The target is an amino acid-binding protein from Desulfovibrionaceae.

Target sequence: MFDRNVTKVVQDCILDSGIQAKVVAEKINKPYSTLMREINPFDASAKLGAETLLEIMKVTDDIRPLQFMAMEMGYDLDTGTA

Starting antibody Fv, numbered sequentially along each chain: VH: QVQLVQSGAEVKKPGSSVKVSCKASGGNLDNLIISWVRQAPGQGLEWMGWIRTSTGNTNYAQKFQGRVIITADESSNTAYMELNSLKSEDTAVYYCAKLPTEIKLVPPGSTYFDPPIWGQGTMVTVSS VL: DIVLTQTPLSLPVSLGDQASISCRSSQSLVAYYGNTYIHWYLQKPGQSPKLLIYKTSNRASGVPDRFSGSGSGTDFTLKISRVEAEDLGVYFCSQSSGNRRWTFGAGTKLELK

Structure prediction before any mutation:
């Protein structure tokens, strides 16, 4: 379940960013408690919206959610990083 | 053909700060990712953090969080790495490297690759 | 962050020997969000690292075919089929992913016996 859940990948963007989750919430204009529910992969009732996913990738400069989606569609997203 | 030219060697006392510059030539510094890596004498490479020059977004290695500040000035085509509260363990060669910002959607197994471009390194010696 | 563990840390050789260097990652580089790759660098004294092998097994431009890379998952290997004097130096594996957090192995010094 976790291994194929884009919500977990988005949570990892925030956890790995070095930016506090409260600050991320402020930058994307979303209440902190709402953001935490939406990125919780265990919370089946809270949905992570496409616009929120995009804003998190922009704020963290982390494209792993996009890599996940590319792989699910049969592609590889080349970051060009050594 | 972007080249990265770093500032000259520095000798610092413990507790002080150092600011190393990394100037792009043969191109400009708009919308690049500049990464900083250090190497203590006889030791391995240690990633410190990166900056996206177009946005000022940074990401720091946990070891350096709170001590390192990475900035960029597009008008001078220069990125900077500042390391505060220096200790003798911070004696190292400090490198900047330009990472590709271009992301490509490719078939699995593609051999496409855009290698990093490294600066020449800046020796920082911290001694009492 | 992914930790890369290189072995051996020092590899004494005679010219003409085969050399083999291992890099083990703390987690699989075939991640559920896409692949990341091991790259190999050679660094000579006073120089910046130079890319040898990218994406596990591809030789960078100008790299002789005596260099080869292989591996998958957590275990990766760089091989030199016949060591020449110009091959001496320190070899590093590296990896990065979509957050561009960059990690390196500790290095393997290839040196004459």
């Amino acid at each position: 379940m976790f291994d194929r859940n884009v919500t977990k990948v988005v949570q990892d963007c925030i956890l790995d960013s070095g930016i506090q989750a409260k600050v991320v919430a402020e930058k994307i204009n979303k209440p902190y408690s709402t953001l935490m529910r939406e990125i919780n992969p265990f919370d089946a009732s809270a949905k992570l919206g496409a616009e929120t996913l995009l804003e998190i990738m922009k704020v963290t400069d982390d494209i792993r959610p996009l890599q996940f989606m590319a792989m699910e569609m049969g592609y590889d997203l080349d970051t060009g990083t050594a | 053909q972007v080249q990265l030219v770093q500032s000259g060697a520095e000798v610092k006392k413990p507790g002080s700060s150092v600011k190393v510059s990394c100037k792009a030539s043969g191109g400009n510094l708009d919308n690049l990712i500049i990464s900083w890596v250090r190497q203590a004498p006889g030791q391995g490479l240690e990633w410190m953090g990166w900056i996206r020059t177009s946005t000022g977004n940074t990401n720091y290695a946990q070891k350096f969080q709170g001590r390192v500040i990475i900035t960029a000035d597009e008008s001078s085509n220069t990125a900077y790495m500042e390391l505060n509260s220096l200790k003798s363990e911070d004696t190292a060669v400090y490198y900047c490297a330009k990472l590709p910002t271009e992301i490509k959607l490719v078939p699995p197994g593609s051999t496409y690759f855009d290698p990093p471009i490294w600066g020449q390194g800046t020796m920082v010696t911290v001694s009492s | 962050d992914i930790v890369l563990t290189q072995t051996p840390l020092s590899l004494p050789v005679s010219l003409g020997d085969q050399a083999s260097i291992s890099c083990r990652s703390s987690q699989s580089l075939v991640a559920y969000y896409g692949n990341t790759y091991i790259h190999w660098y050679l660094q000579k004294p006073g120089q910046s690292p130079k890319l040898l092998i990218y994406k596990t097994s591809n030789r960078a431009s100008g790299v002789p075919d005596r260099f080869s890379g292989s591996g998958s998952g957590t275990d990766f290997t760089l091989k030199i089929s016949r060591v020449e004097a110009e091959d001496l130096g320190v070899y590093f594996c590296s990896q990065s992913s979509g957050n561009r957090r960059w990690t390196f192995g500790a290095g393997t010094k290839l040196e004459l016996k």

Every structure and every effect on binding described here comes from computational prediction, not experiment.

## Variant 1: VH 100 and 105

In CDR-H3, VH proline 100 changes to serine and leucine 105 to phenylalanine. Pro100 rests against the target's Gly80, and Leu105 against its Tyr75 and Leu77.

The variant scores above the starting design and becomes the parent sequence. Phe105 keeps the same partners, while Ser100 only grazes the target's Thr81. A larger ring may suit the hydrophobic patch, and serine may relax the loop, but their effects cannot be separated.

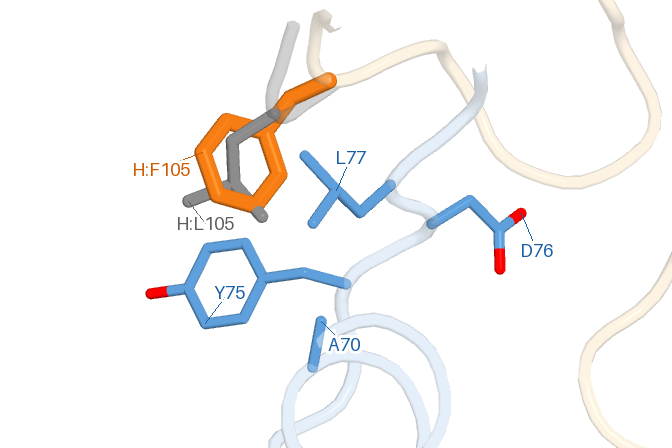
VH leucine 105 to phenylalanine near the target's Tyr75 and Leu77, with the old side chain gray, the new one orange and target residues blue. Each close-up shows one of several predicted models, with close polar atoms joined by dashes; the discussion ignores those that don't recur across predictions.

## Variant 2: VH 52 and 102

VH arginine 52, in CDR-H2, becomes glutamine, and glutamate 102 becomes valine. Arg52 forms a salt bridge with the target's Asp61, and Glu102 makes a backbone hydrogen bond with its Gly80.

This pair scores far below the parent sequence. The model cannot place the antibody reliably, so there are no new contacts to read. Losing the charge opposite Asp61 is a plausible cause, though Val102 may contribute.

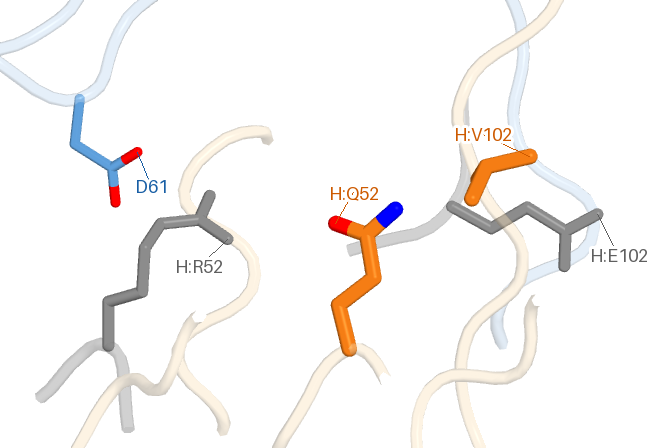
VH arginine 52 to glutamine and glutamate 102 to valine, shown with the target's Asp61.

## Variant 3: VH 112

VH tyrosine 112 changes to phenylalanine. The tyrosine lies against the target's Thr79 and Gly80, and its backbone hydrogen-bonds to Asp78.

Phe112 scores above the parent sequence and is carried forward. It keeps those contacts and also presses against Asp78. The ring seems to be the useful part, and dropping the hydroxyl may let it sit closer to the target's strand.

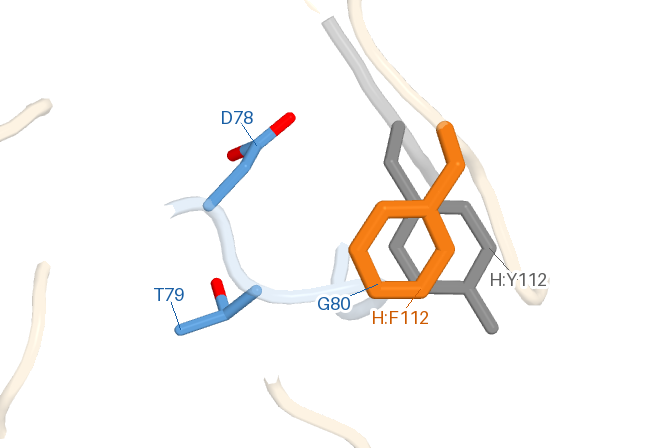
VH tyrosine 112 to phenylalanine beside the target's Asp78, Thr79 and Gly80.

## Variant 4: VH 52 and VL 101

VH arginine 52 becomes phenylalanine, and VL arginine 101, in CDR-L3, becomes asparagine. The first pairs with the target's Asp61, and the second touches its Ser17.

The result scores far below the parent sequence, with no trustworthy pose. Phenylalanine cannot form a salt bridge, which again points toward Arg52, but two positive charges disappear together here.

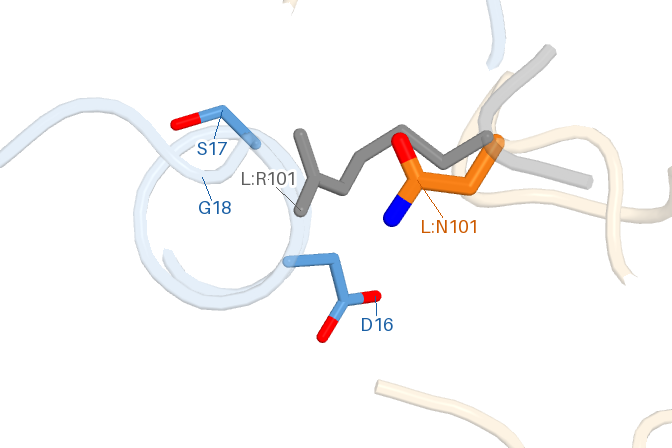
VL arginine 101 to asparagine near the target's Asp16, Ser17 and Gly18, with the variant overlaid on the parent pose.

## Variant 5: VH 102 and 104

VH glutamate 102 changes to aspartate and lysine 104 to arginine. Their backbones hydrogen-bond to those of the target's Gly80 and Asp78, respectively.

Although both charges are preserved, the variant scores below the parent sequence. Arg104 keeps its backbone bond, but Asp102 loses its own and only brushes the target. One or both mutations may nudge the loop out of alignment with the strand.

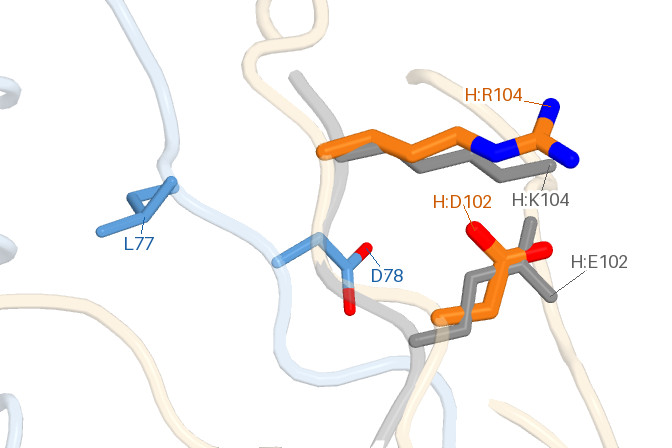
VH glutamate 102 to aspartate and lysine 104 to arginine near the target's Leu77 and Asp78.

## Variant 6: VL 33

In CDR-L1, VL tyrosine 33 becomes glutamine. Its ring leans on Phe68 in one of the target's helices.

The variant scores about level with the parent sequence, which stays in place. Gln33 contacts the target's Gln67 instead, and VL Asn35 and Tyr37 gain hydrogen bonds to the target's strand. These may offset the lost aromatic contact.

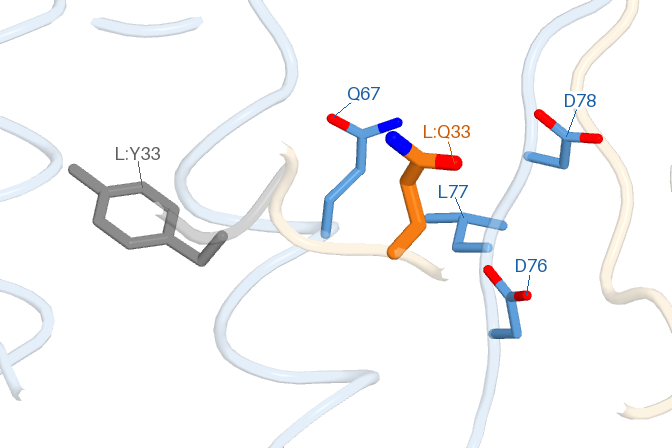
VL tyrosine 33 to glutamine near the target's Gln67, Asp76 and Leu77, with the parent overlaid on the new pose.

## Variant 7: VH 52, 110 and 111

VH arginine 52 changes to histidine, serine 110 to tyrosine and threonine 111 to aspartate. Arg52 holds the target's Asp61, while Ser110 grazes its Asp78 and Thr111 hydrogen-bonds to that same aspartate.

Together they score far below the parent sequence. His52 keeps a hydrogen bond to Asp61 without the salt bridge, and neither Tyr110 nor Asp111 makes lasting contact. Histidine is mostly uncharged, and Asp111 may repel Asp78, so either could contribute.

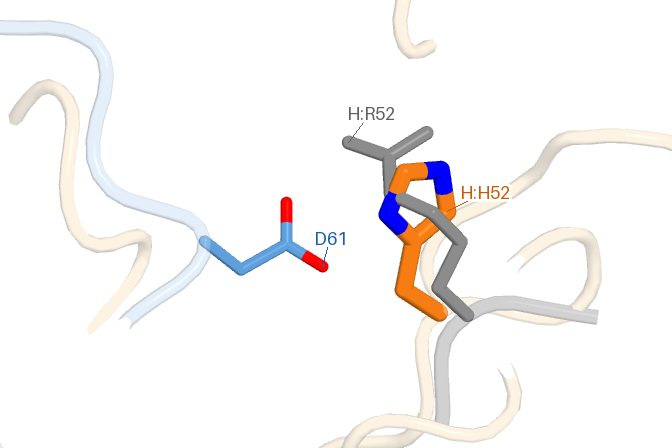
VH arginine 52 to histidine opposite the target's Asp61.

## Variant 8: VL 32

VL tyrosine 32, which sits against the target's Lys8 and Asp12, becomes phenylalanine.

This scores much the same as the parent sequence and is not kept. The ring shifts to the target's Arg4 and Val9, apparently trading one resting place for a comparable one.

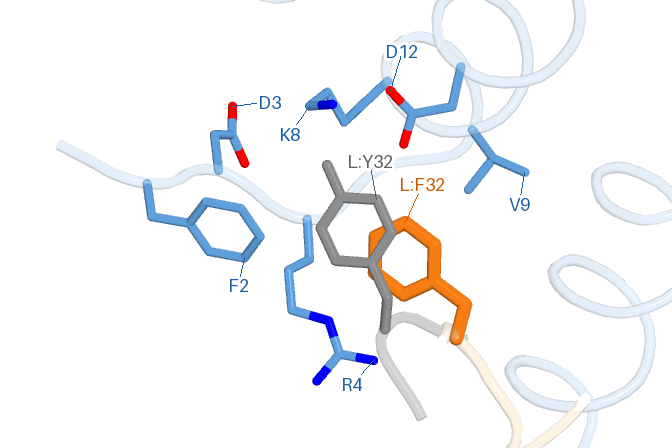
VL tyrosine 32 to phenylalanine among the target's Arg4, Lys8, Val9 and Asp12.

## Variant 9: VH 114

VH aspartate 114 changes to histidine. The aspartate touches the target's Gly80 and shares a backbone hydrogen bond with it.

The variant scores on a par with the parent sequence, which is retained. His114 keeps that bond and adds one from its backbone to the target's Thr81, while some hydrogen bonds elsewhere come and go. This position probably works mainly through its backbone.

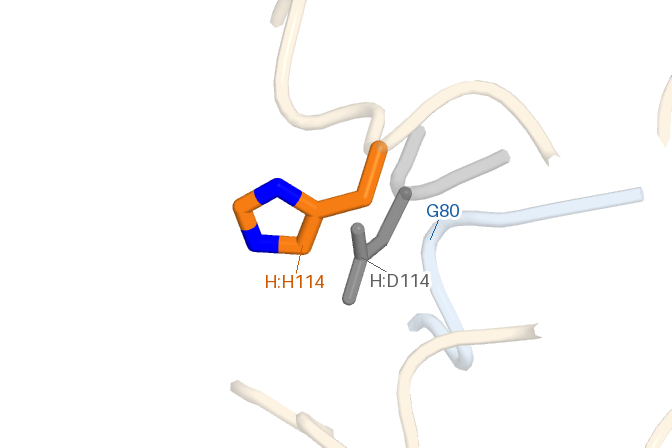
VH aspartate 114 to histidine beside the target's Gly80.

## Variant 10: VH 112

VH phenylalanine 112, which covers the target's Asp78, Thr79 and Gly80, becomes glutamine.

Gln112 scores far below the parent sequence. It makes only glancing contact with Asp78, and nearby VH Thr111 and Asp114 lose hydrogen bonds to the target. A flat aromatic ring, whether tyrosine or phenylalanine, seems to brace this part of the loop in a way a flexible amide cannot.

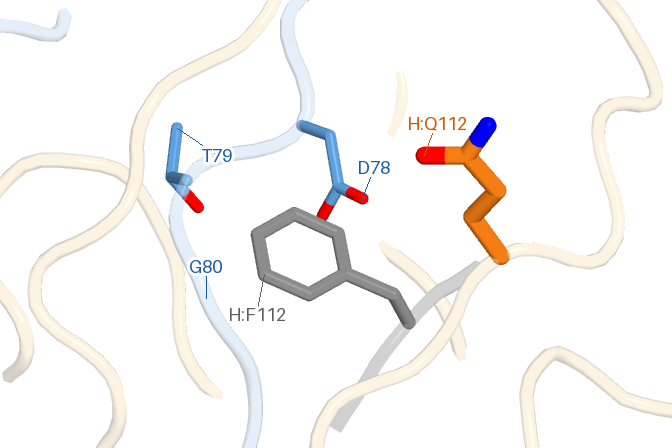
VH phenylalanine 112 to glutamine beside the target's Asp78, Thr79 and Gly80.

## Variant 11: VL 33

VL tyrosine 33, still resting on the target's Phe68, changes to histidine.

It scores roughly even with the parent sequence and is set aside. His33 only skims the target's Gln67, Asp76 and Leu77. As with glutamine, leaving Phe68 costs little, suggesting that the tyrosine's contact is a modest one.

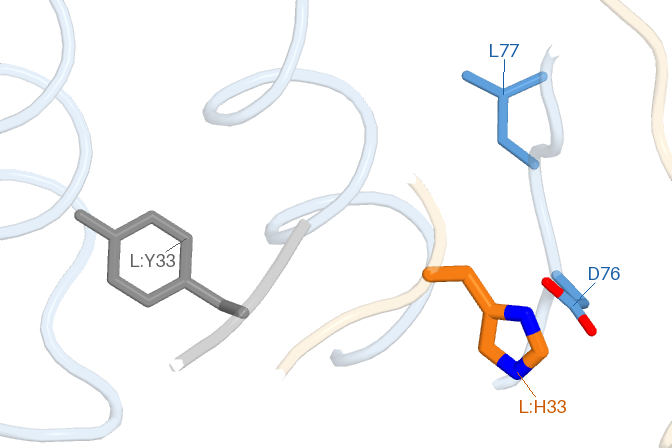
VL tyrosine 33 to histidine near the target's Asp76 and Leu77, with the parent overlaid on the new pose.

## Variant 12: VH 57, VL 33 and VL 98

VH asparagine 57 becomes valine, VL tyrosine 33 becomes phenylalanine and VL glycine 98 becomes tyrosine. Asn57 grazes the target's Lys58, Tyr33 touches its Phe68, and Gly98 lightly meets its Asp61, Asp62 and Arg64.

The combination scores above the parent sequence and replaces it. Phe33 nestles among the target's Val9, Arg64, Gln67, Phe68 and Met71, while Tyr98 reaches Arg64, Gln67 and Ala82. Val57 stays peripheral, and VL Tyr32 gains a hydrogen bond to the target's Asn5. Fuller coverage of this partly hydrophobic helical surface is a likely explanation, though no single mutation can take the credit.

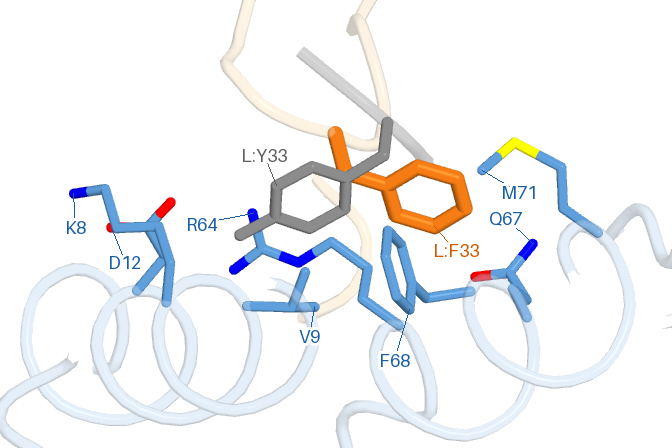
VL tyrosine 33 to phenylalanine among the target's Val9, Arg64, Gln67, Phe68 and Met71.

## Variant 13: VH 100 and 114

VH serine 100 changes to arginine and aspartate 114 to leucine. Both now sit against the target's Gly80, with Asp114 also bonding to its backbone.

These mutations score far below the parent sequence. Leu114 preserves the backbone bond, but Arg100 only brushes the target's Thr81. Since position 114 tolerated histidine, crowding by the long arginine is the stronger suspect.

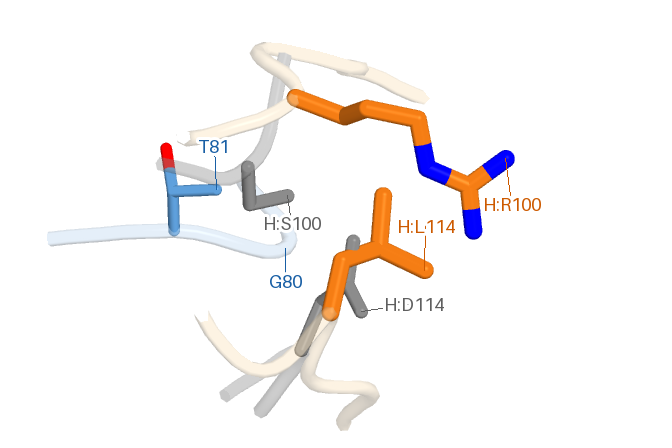
VH serine 100 to arginine and aspartate 114 to leucine near the target's Gly80 and Thr81.

## Variant 14: VH 100

VH serine 100, next to the target's Gly80, becomes histidine.

On its own, this mutation scores far below the parent sequence. His100 finds no stable contact, and both VH Glu102 and Asp114 lose their backbone bonds to Gly80. The space apparently accommodates proline or serine, while bulkier residues may push the target's tail away.

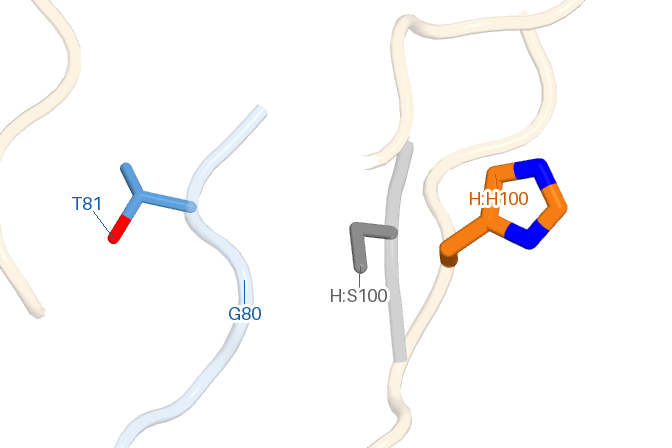
VH serine 100 to histidine near the target's Gly80 and Thr81.

## Variant 15: VH 113, VH 114 and VL 98

VH phenylalanine 113 changes to leucine, VH aspartate 114 to glutamate and VL tyrosine 98 to arginine. On the target, Phe113 touches Thr81, Asp114 bonds to Gly80, and Tyr98 meets Arg64, Gln67 and Ala82.

The variant scores about the same as the parent sequence and is not adopted. Leu113 moves to the target's Ala82, Glu114 keeps its backbone bond, and Arg98 turns toward the target's Asp16. New contacts from CDR-H2 may balance those lost by VL Tyr32.

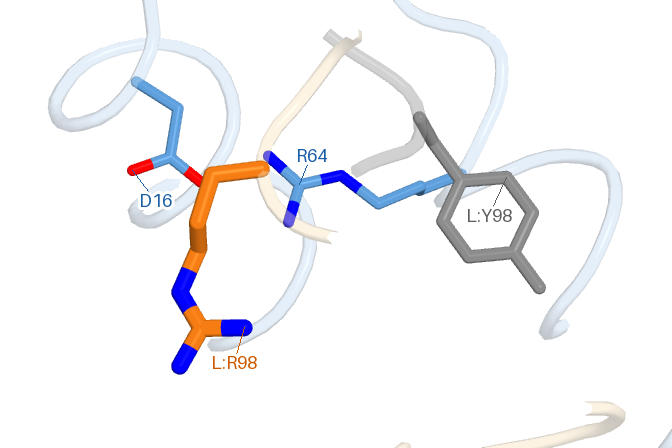
VL tyrosine 98 to arginine near the target's Asp16 and Arg64, with the parent overlaid on the new pose.

## What the target wants

The best design is variant 12, which carries VH Val57, Ser100, Phe105 and Phe112 with VL Phe33 and Tyr98. It scores far above the starting design, and its predicted interface is confident.

Final sequence: VH: QVQLVQSGAEVKKPGSSVKVSCKASGGNLDNLIISWVRQAPGQGLEWMGWIRTSTGVTNYAQKFQGRVIITADESSNTAYMELNSLKSEDTAVYYCAKLSTEIKFVPPGSTFFDPPIWGQGTMVTVSS VL: DIVLTQTPLSLPVSLGDQASISCRSSQSLVAYFGNTYIHWYLQKPGQSPKLLIYKTSNRASGVPDRFSGSGSGTDFTLKISRVEAEDLGVYFCSQSSYNRRWTFGAGTKLELK

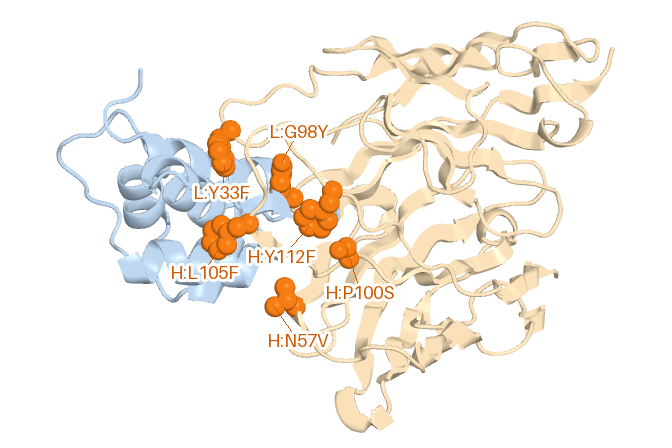
The final complex, with the target pale blue, the binder pale orange and side chains that differ from the start as orange spheres.

The predictions favor a CDR-H3 that runs along the target's C-terminal stretch, with backbone hydrogen bonds from VH 102, 104, 106 and 114 to Asp76, Asp78 and Gly80. Around those bonds, they favor a small residue at VH 100, an aromatic ring at VH 112, and hydrophobic side chains at VH 103 and 105 against the target's Ile63, Tyr75 and Leu77.

The target's acidic residues are best met with positive charge: VH Arg52 and VL Arg100 at Asp61, and VL Lys55 at Asp78. Every variant lacking Arg52 scores far below its parent, although each carries other mutations too. On the target's helices, the favored design places aromatic rings at VL 32, 33 and 98, but these positions accept alternatives, as does VH 114.

The predictions argue most clearly against bulk at VH 100 and loss of the ring at VH 112. They also suggest caution about removing the charge at VH 52, placing an acid at VH 111 beside the target's Asp78, or disturbing VH 102 and 104.